# Shaping a nanobody against a helix-turn-helix protein

Our target is a helix-turn-helix domain-containing protein from the Telluria group of bacteria, possibly just one domain of it. The site we are looking at spans helices and their adjoining loops, and mixes hydrophobic side chains, charges and exposed backbone.

Here is the target: MEQNIPLVFGKVLRKLRLAAGLTQEELGFAADLQRKYISLLELGTQQPTLTSIVKLSVALKMRPGRILDMMDERELPAERDVGQ

And here is the starting nanobody: EVQLVESGGGLVQPGGSLRLSCAASGSISNILIKAWYRQAPGKGRELVAGILNGGRLKYADSVKGRFTISRDNAKNTLYLQMNSLRPEDTAVYYCAFFIYRRGSPSVTKYWGQGTLVTVSS

Predicted complex (target, then binder):
């Protein structure tokens, strides 16, 4: 994992949110988090709590660990991930 | 495809009450959010109240204690009970269902045509 964990997490979160078709306000509503907090996370100016990662994963229909795995995949060539 | 039809809007005096209904039809599954939004003339659309998939409710601060969102899942109907209405509640009210696409975190947003609520003495 790179030293820039908040920045990498923010980039992954933004891509997932946009792929879901949600605004920051809508994602915040779905995850029970404030829109300002979503914005700070996406900008990489705040590191997410474990609770926030779980809430976001539920709203995005993902396992919490999958979001973290995507942070690694962003830095390395993608391998075949067949975790059904 | 999902179709949403709002009803129950109208003209009411300040302090009055209205109940909005939103009938949903079509292939309805994997709902993320059911919500009421409103848009006053010259302003953006804002969330009024919503129900999350797990049943958790959310209200805009401006309507807390006056408005109640509810649902009838068997009839695929969403309700908004509006009490103690104020002139600033005047707006077109829209029903919205945000629904996950099958096998994807991608969300499709369905909107009704809107129903006008006018609060005026």
């Amino acid at each position: 994992m790179e030293q820039n964990i908040p920045l990498v997490f923010g980039k992954v979160l933004r891509k997932l949110r946009l792929a879901a078709g949600l605004t920051q306000e809508e994602l915040g509503f779905a995850a029970d988090l404030q829109r300002k907090y979503i914005s700070l996370l996406e900008l990489g100016t705040q590191q997410p709590t474990l609770t926030s990662i779980v809430k976001l994963s539920v709203a995005l229909k993902m396992r919490p660990g999958r979001i973290l795995d995507m942070m690694d995949e962003r830095e390395l060539p993608a391998e075949r991930d067949v975790g059904q | 495809e999902v179709q949403l039809v709002e009803s129950g809007g109208g003209l009411v005096q300040p302090g009055g009450s209205l109940r909005l209904s939103c009938a949903a039809s079509g292939s309805i599954s994997n709902i993320l959010i059911k919500a009421w939004y409103r848009q006053a003339p010259g302003k953006g659309r804002e969330l009024v109240a919503g129900i999350l998939n797990g049943g958790r409710l959310k209200y805009a601060d401006s309507v807390k204690g006056r408005f109640t969102i509810s649902r009838d899942n068997a009839k695929n109907t969403l309700y908004l009970q509006m009490n103690s209405l104020r002139p600033e509640d005047t707006a077109v009210y829209y029903c919205a269902f945000f629904i996950y696409r099958r096998g994807s975190p991608s969300v499709t947003k369905y909107w009704g045509q809107g129903t006008l609520v006018t609060v005026s003495s």

Numbering runs sequentially along each chain, without an antibody scheme. Every structure and effect here is a model's prediction, untested by experiment.

At the outset, the binder's CDR1 and CDR2 loops gather around target Phe29 and Ala30, while CDR3 reaches from target Ala20 and Glu26 across to Ala59 and Lys61. Each candidate is made from, and compared with, the best so far, which we call the working design.

## The CDR loops and their first contacts

We begin with p.Asn53Asp + p.Val107Ile. Binder Asn53, in CDR2, has no lasting contact, while Val107, in CDR3, rests against target Leu22 and shares a backbone hydrogen bond with Ala20. The modelled interface improves, and we keep both substitutions. The contacts stay the same. Isoleucine may fill the space better, but we cannot separate its effect from the aspartate's.

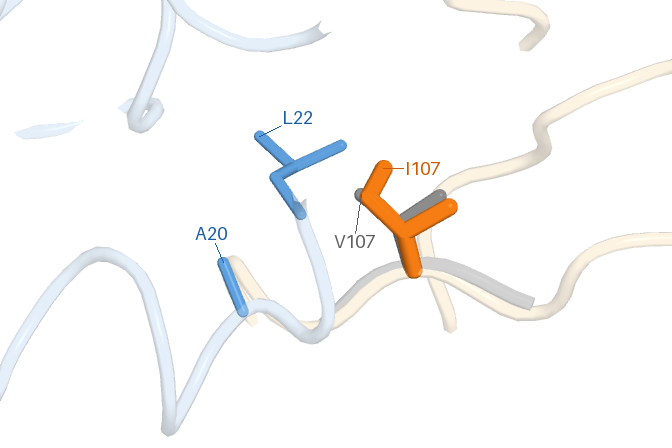
Here is p.Val107Ile beside target Ala20 and Leu22, with the old side chain gray, the new one orange and the target blue. Each close-up shows one of several predicted models, with close polar atoms joined by dashes; a bond that most other predictions lack is treated as absent in the text.

Next, p.Arg56Ser replaces a CDR2 arginine that forms a salt bridge with target Asp32 and hydrogen bonds to the backbone of Phe29 and Ala30. This is predicted to diminish binding, so arginine stays. Serine holds none of those contacts, presumably because it is short and uncharged.

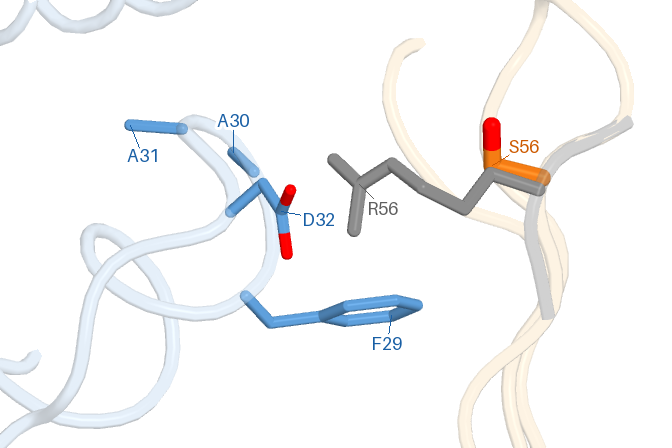
We see p.Arg56Ser with target residues Phe29 through Asp32.

Now consider p.Tyr100Leu + p.Ile107Val + p.Lys109Tyr, all in CDR3. Tyr100 hydrogen bonds to target Ala59's backbone and leans on Lys61, Ile107 meets target Ala20 and Leu22, and Lys109 engages target Glu26 and Gly21's backbone. The modelled interface deteriorates sharply, and we discard the candidate. No reliable pose emerges. Since valine was tolerated earlier, the lost hydroxyl at 100 and charge at 109 are likelier culprits.

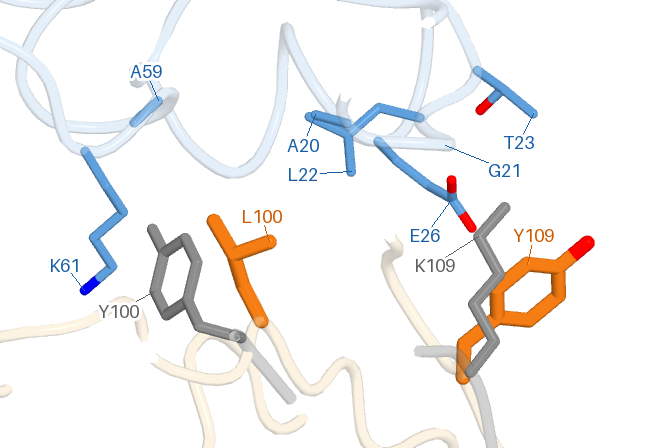
Here p.Lys109Tyr and p.Tyr100Leu appear with target Gly21, Glu26, Ala59 and Lys61.

With p.Leu32Arg + p.Leu52Val, we change a CDR1 leucine touching target Ala30 and a CDR2 leucine covering Phe29 and Ala30. The pair is predicted to diminish binding greatly and is dropped. The binder's placement becomes uncertain, so disrupted hydrophobic packing is only a guess.

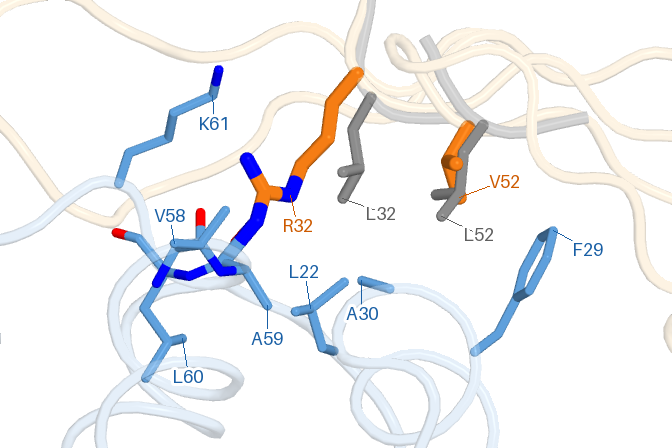
This view shows p.Leu32Arg + p.Leu52Val around target Phe29 and Ala30.

## Around target Glu26 and Phe29

What about p.Phe98Leu, where a CDR3 ring lies against target Glu26? The modelled interface improves, and leucine joins the working design. It still touches Glu26, while framework Leu47 gains target Glu26 and Phe29, and binder Lys58 pairs with Asp32. Some other contacts with Phe29 and Ala30 lapse. A smaller side chain may let the surfaces settle together differently.

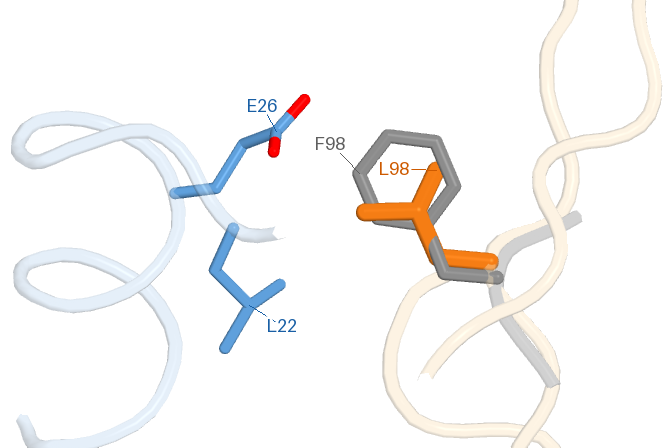
We see p.Phe98Leu beside target Leu22 and Glu26.

Then comes p.Leu98Asn + p.Tyr100Asp + p.Lys109His. Binder Leu98 and Lys109 both contact target Glu26, and Tyr100 meets Ala59 and Lys61. The modelled interface deteriorates severely, and none is kept. Without a trustworthy pose, we can only suspect the combined loss of packing and charge pairing.

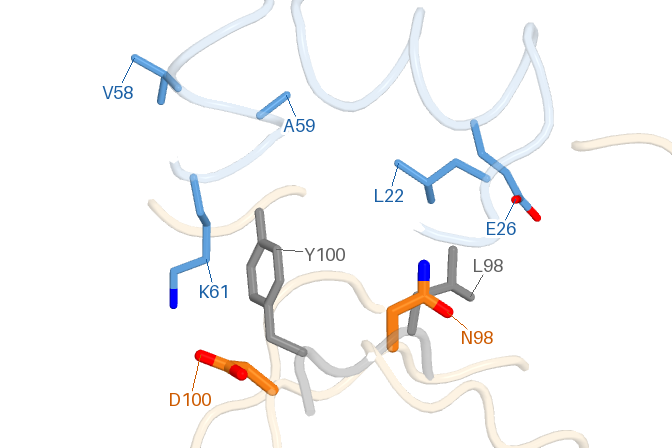
Here p.Tyr100Asp and p.Leu98Asn are laid onto the earlier pose, near target Glu26, Ala59 and Lys61.

In CDR2, p.Arg56Lys + p.Lys58His changes two residues that form salt bridges with target Asp32; Lys58 also touches Phe29. This candidate is predicted to boost binding and becomes the working design. Lys56 maintains its bridge, and His58 lies against Phe29 while hydrogen bonding to target Glu25. Giving each residue its own acidic partner may help.

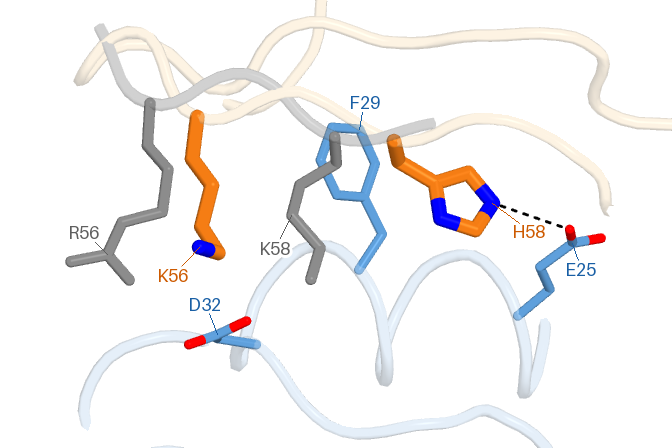
This view shows p.Arg56Lys + p.Lys58His with target Glu25, Phe29 and Asp32.

Staying in CDR2, take p.Gly50Leu + p.Leu52Ser + p.Leu57Phe. Gly50 and Leu57 only graze target Phe29, whereas Leu52 covers it and Ala30. The modelled interface deteriorates greatly, so we set this aside. Leu50 and Ser52 both touch Phe29, but position 52 loses Ala30 and His58 loses its hydrogen bond. Crowding, or poorer hydrophobic cover, could be responsible.

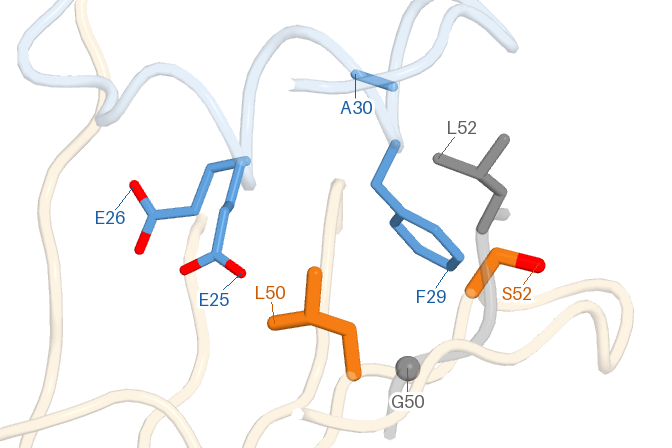
We see p.Leu52Ser and p.Gly50Leu near target Glu25, Glu26, Phe29 and Ala30.

In p.Leu32Arg + p.Ile51Leu + p.Leu52Arg, both original leucines contact target Ala30, and Leu52 also meets Phe29, which Ile51 merely brushes. The set is predicted to diminish binding steeply and is rejected. Both arginines hydrogen bond to Ala30's backbone, while binder Leu98 leaves Glu26. Perhaps those bonds cannot repay the cost of crowding positive charges onto a hydrophobic patch.

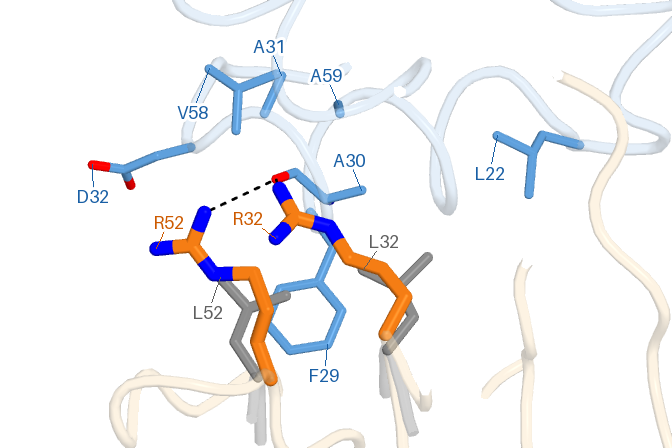
Here p.Leu52Arg and p.Leu32Arg appear with target Phe29, Ala30 and Asp32.

Back in CDR3, p.Leu98Ser + p.Ser104Ala alters the leucine against target Glu26 and a serine that scarcely reaches Lys61. The modelled interface deteriorates markedly, and the working design stands. There is no dependable pose to inspect, though losing hydrophobic bulk at 98 is a plausible cause.

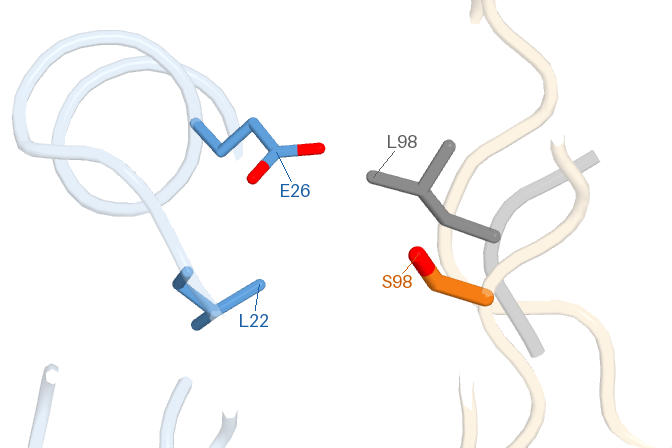
This view shows p.Leu98Ser with target Leu22 and Glu26.

Now try p.Ile33Val + p.Leu98Trp, where CDR1's Ile33 rests on target Phe29 and Leu98 on Glu26. This is predicted to diminish binding, and we keep neither. Val33 retains Phe29 and Trp98 adds target Leu22, but binder Leu32 and Leu52 leave Ala30, and Tyr100 loses its hydrogen bond. The large indole may push neighbouring contacts out of place.

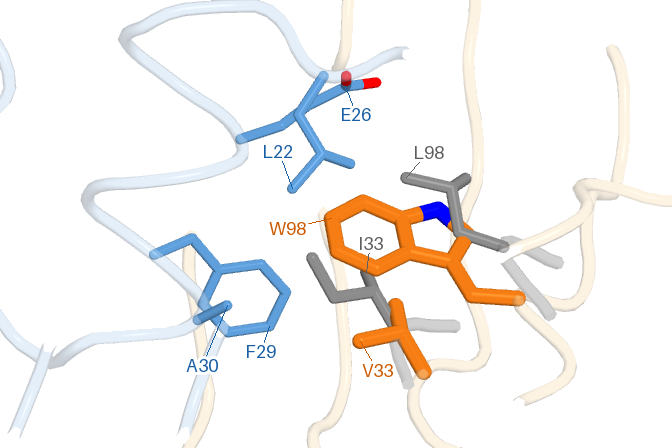
We see p.Ile33Val + p.Leu98Trp among target Leu22, Glu26, Phe29 and Ala30.

## The rim and centre of the site

Our next candidate is p.Leu57Pro + p.Pro105Tyr + p.Thr108Pro. Leu57 skims target Phe29; in CDR3, Pro105 skims target Ala20, Leu60 and Lys61, and Thr108 has no regular partner. The modelled interface improves, and all three go forward. The pose shifts, with Tyr105 lying against target Leu16, Met62, Pro77 and Glu79, and binder Asn30 hydrogen bonding to Lys61. Both new prolines hardly touch the target. The tyrosine's packing is an attractive explanation, although the prolines may also shape the binder.

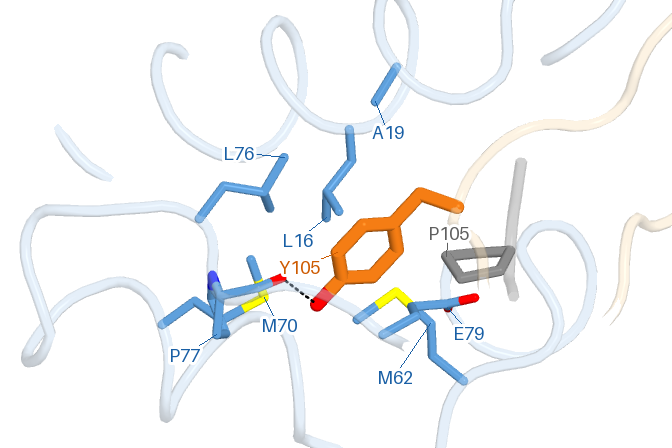
Here is p.Pro105Tyr near target Leu16, Met62, Pro77 and Glu79, with the old binder laid onto the new pose.

With p.Leu32Ile + p.Leu98Pro, we change one leucine on target Ala30 and another now only brushing Leu22 and Glu26. The pair is predicted to diminish binding drastically and is discarded. The pose is unresolved; proline may distort the strand leading into CDR3.

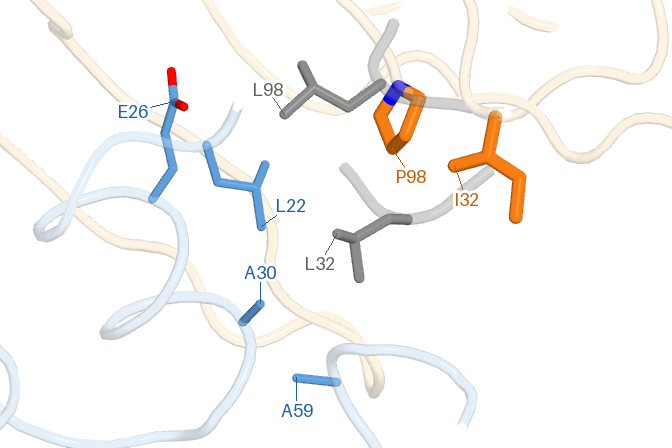
We see p.Leu32Ile + p.Leu98Pro laid onto the earlier pose, near target Leu22, Glu26 and Ala30.

Next, p.His58Asn replaces the histidine that hydrogen bonds to target Glu25 and touches Phe29. The modelled interface holds about level, and histidine stays. Asparagine keeps contact with Phe29 and bonds to its backbone instead, apparently an even trade.

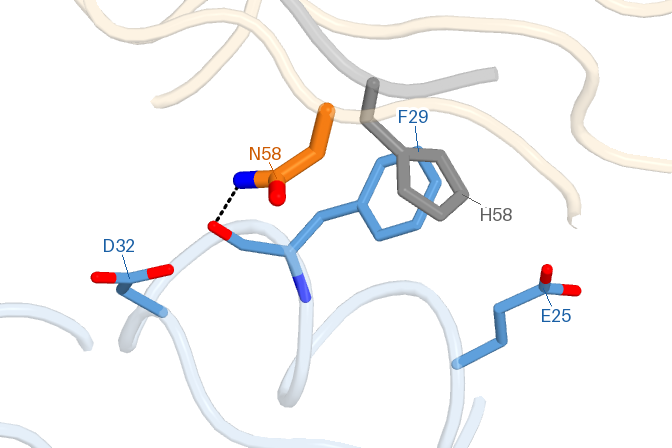
This view shows p.His58Asn with target Glu25, Phe29 and Asp32.

What happens with p.Tyr100Arg, where tyrosine bonds to target Ala59's backbone and lies along Lys61? The modelled interface deteriorates sharply, so we retain tyrosine. Arginine preserves both contacts and adds a bond to target Val58's backbone, while binder Tyr105 loses Met62. Those contacts hardly explain so large a drop, but a positive charge beside Lys61 may be unfavourable.

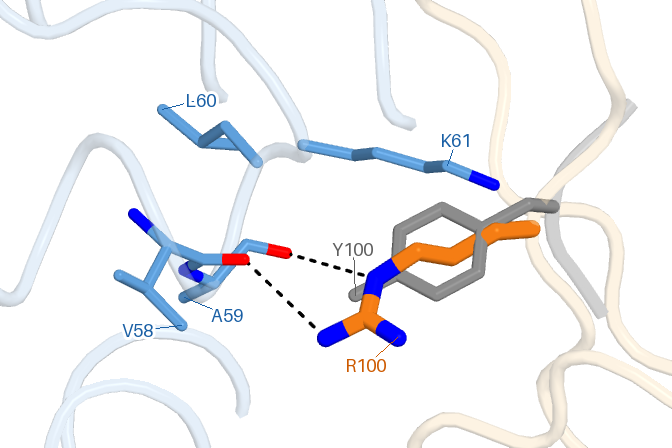
Here is p.Tyr100Arg beside target residues Val58 through Lys61.

Consider p.Ile33Arg + p.Gly103Gln + p.Tyr105Met. Ile33 touches target Phe29, CDR3's Gly103 grazes the target's C-terminal tail, and Tyr105 covers the patch around Met62 and Pro77. Together they are predicted to diminish binding greatly, and none goes forward. The binder cannot be placed with confidence. A buried charge at 33 or the missing ring at 105 might contribute.

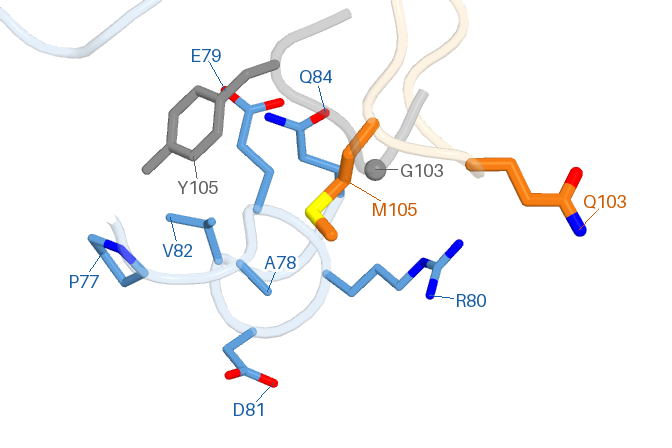
We see p.Tyr105Met and p.Gly103Gln laid onto the earlier pose, near target Pro77, Glu79, Arg80 and Gln84.

## The stretch from target Phe29 to Asp32

With p.Ile33Leu, we again alter CDR1's contact with target Phe29. Predicted binding is essentially unchanged, and isoleucine remains. Leucine still meets the ring, and new framework contacts from Tyr37 and Leu47 may offset those lost by binder Leu52 and His58.

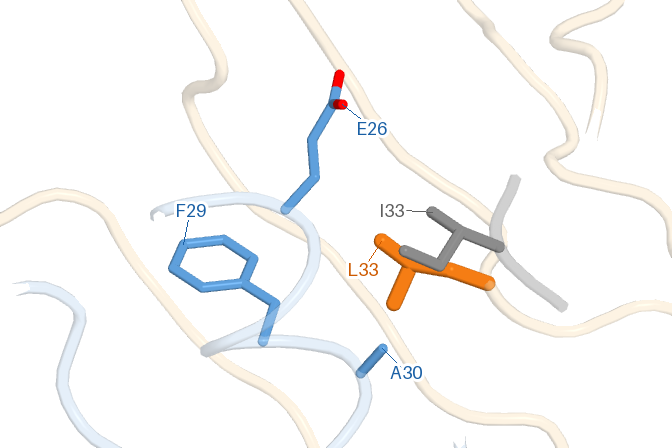
This view shows p.Ile33Leu with target Glu26, Phe29 and Ala30.

Nearby, p.Leu52Met changes another residue resting on target Phe29. The modelled interface is about as good as before, so we stay with leucine. Methionine reaches both Phe29 and Ala30, suggesting that a flexible hydrophobic chain can do the same job.

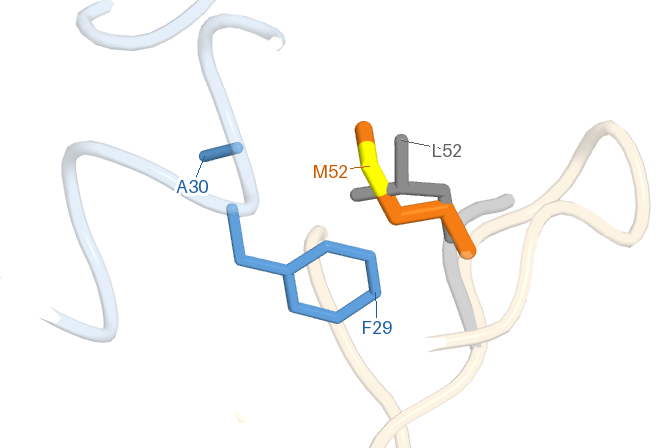
Here is p.Leu52Met beside target Phe29 and Ala30.

Now take p.Lys56Arg + p.Pro57Leu + p.Arg102Pro. Lys56 pairs with target Asp32, Pro57 just brushes Phe29, and CDR3's Arg102 has no persistent contact. This candidate is predicted to boost binding, and we adopt it. Arg56 keeps the salt bridge and adds hydrogen bonds to the backbone of Phe29 and Ala30, while framework Tyr37 meets target Glu26. Leu57 remains marginal and Pro102 has no steady partner. Arginine's extra donors may help, as may a stiffer CDR3, but neither effect is isolated.

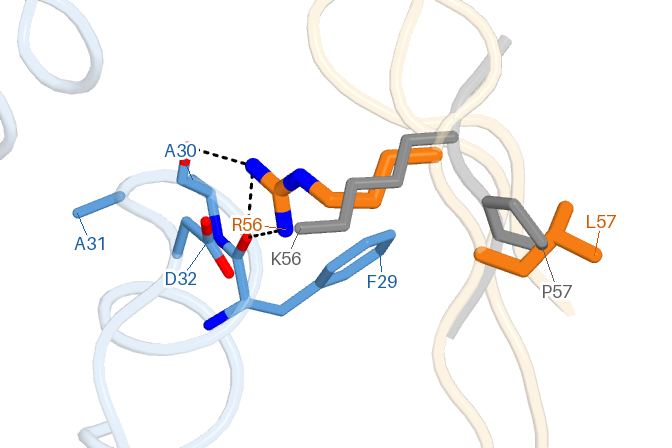
We see p.Lys56Arg and p.Pro57Leu with target residues Phe29 through Asp32.

## The whole interface

That working design is the best overall, and its modelled interface is confidently placed and greatly improved over the start. It carries p.Asn53Asp + p.Lys58His + p.Phe98Leu + p.Arg102Pro + p.Pro105Tyr + p.Val107Ile + p.Thr108Pro.

Here is its sequence: EVQLVESGGGLVQPGGSLRLSCAASGSISNILIKAWYRQAPGKGRELVAGILDGGRLHYADSVKGRFTISRDNAKNTLYLQMNSLRPEDTAVYYCAFLIYRPGSYSIPKYWGQGTLVTVSS

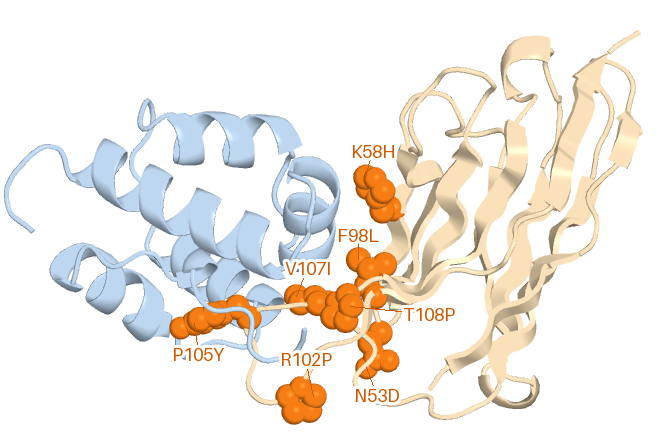
The whole final complex shows the target in pale blue and the binder in pale orange, with side chains that differ from the start as orange spheres.

So what does this target want? Around its Phe29 and Ala30, the predictions favour medium-sized hydrophobic side chains at binder positions 32, 33 and 52. They favour a long, positive residue at 56 for target Asp32, and a hydrogen-bonding one, histidine or asparagine, at 58.

In CDR3, they favour leucine over phenylalanine at 98, and tyrosine at 100 against target Ala59 and Lys61. The best model also sets Tyr105 on target Leu16, Met62 and Pro77, bonds Ile107's backbone to Ala20, and pairs Lys109 with Glu26, although those three positions are never varied alone.

The predictions argue most directly against serine at 56 and arginine at 100. With less certainty, because the substitutions come in groups, they also disfavour charged or small polar residues in the hydrophobic cluster, and polar residues, proline or tryptophan at 98. In these models, an extra hydrogen bond is no guarantee of improvement when the side chain carrying it is a poor match for its surroundings.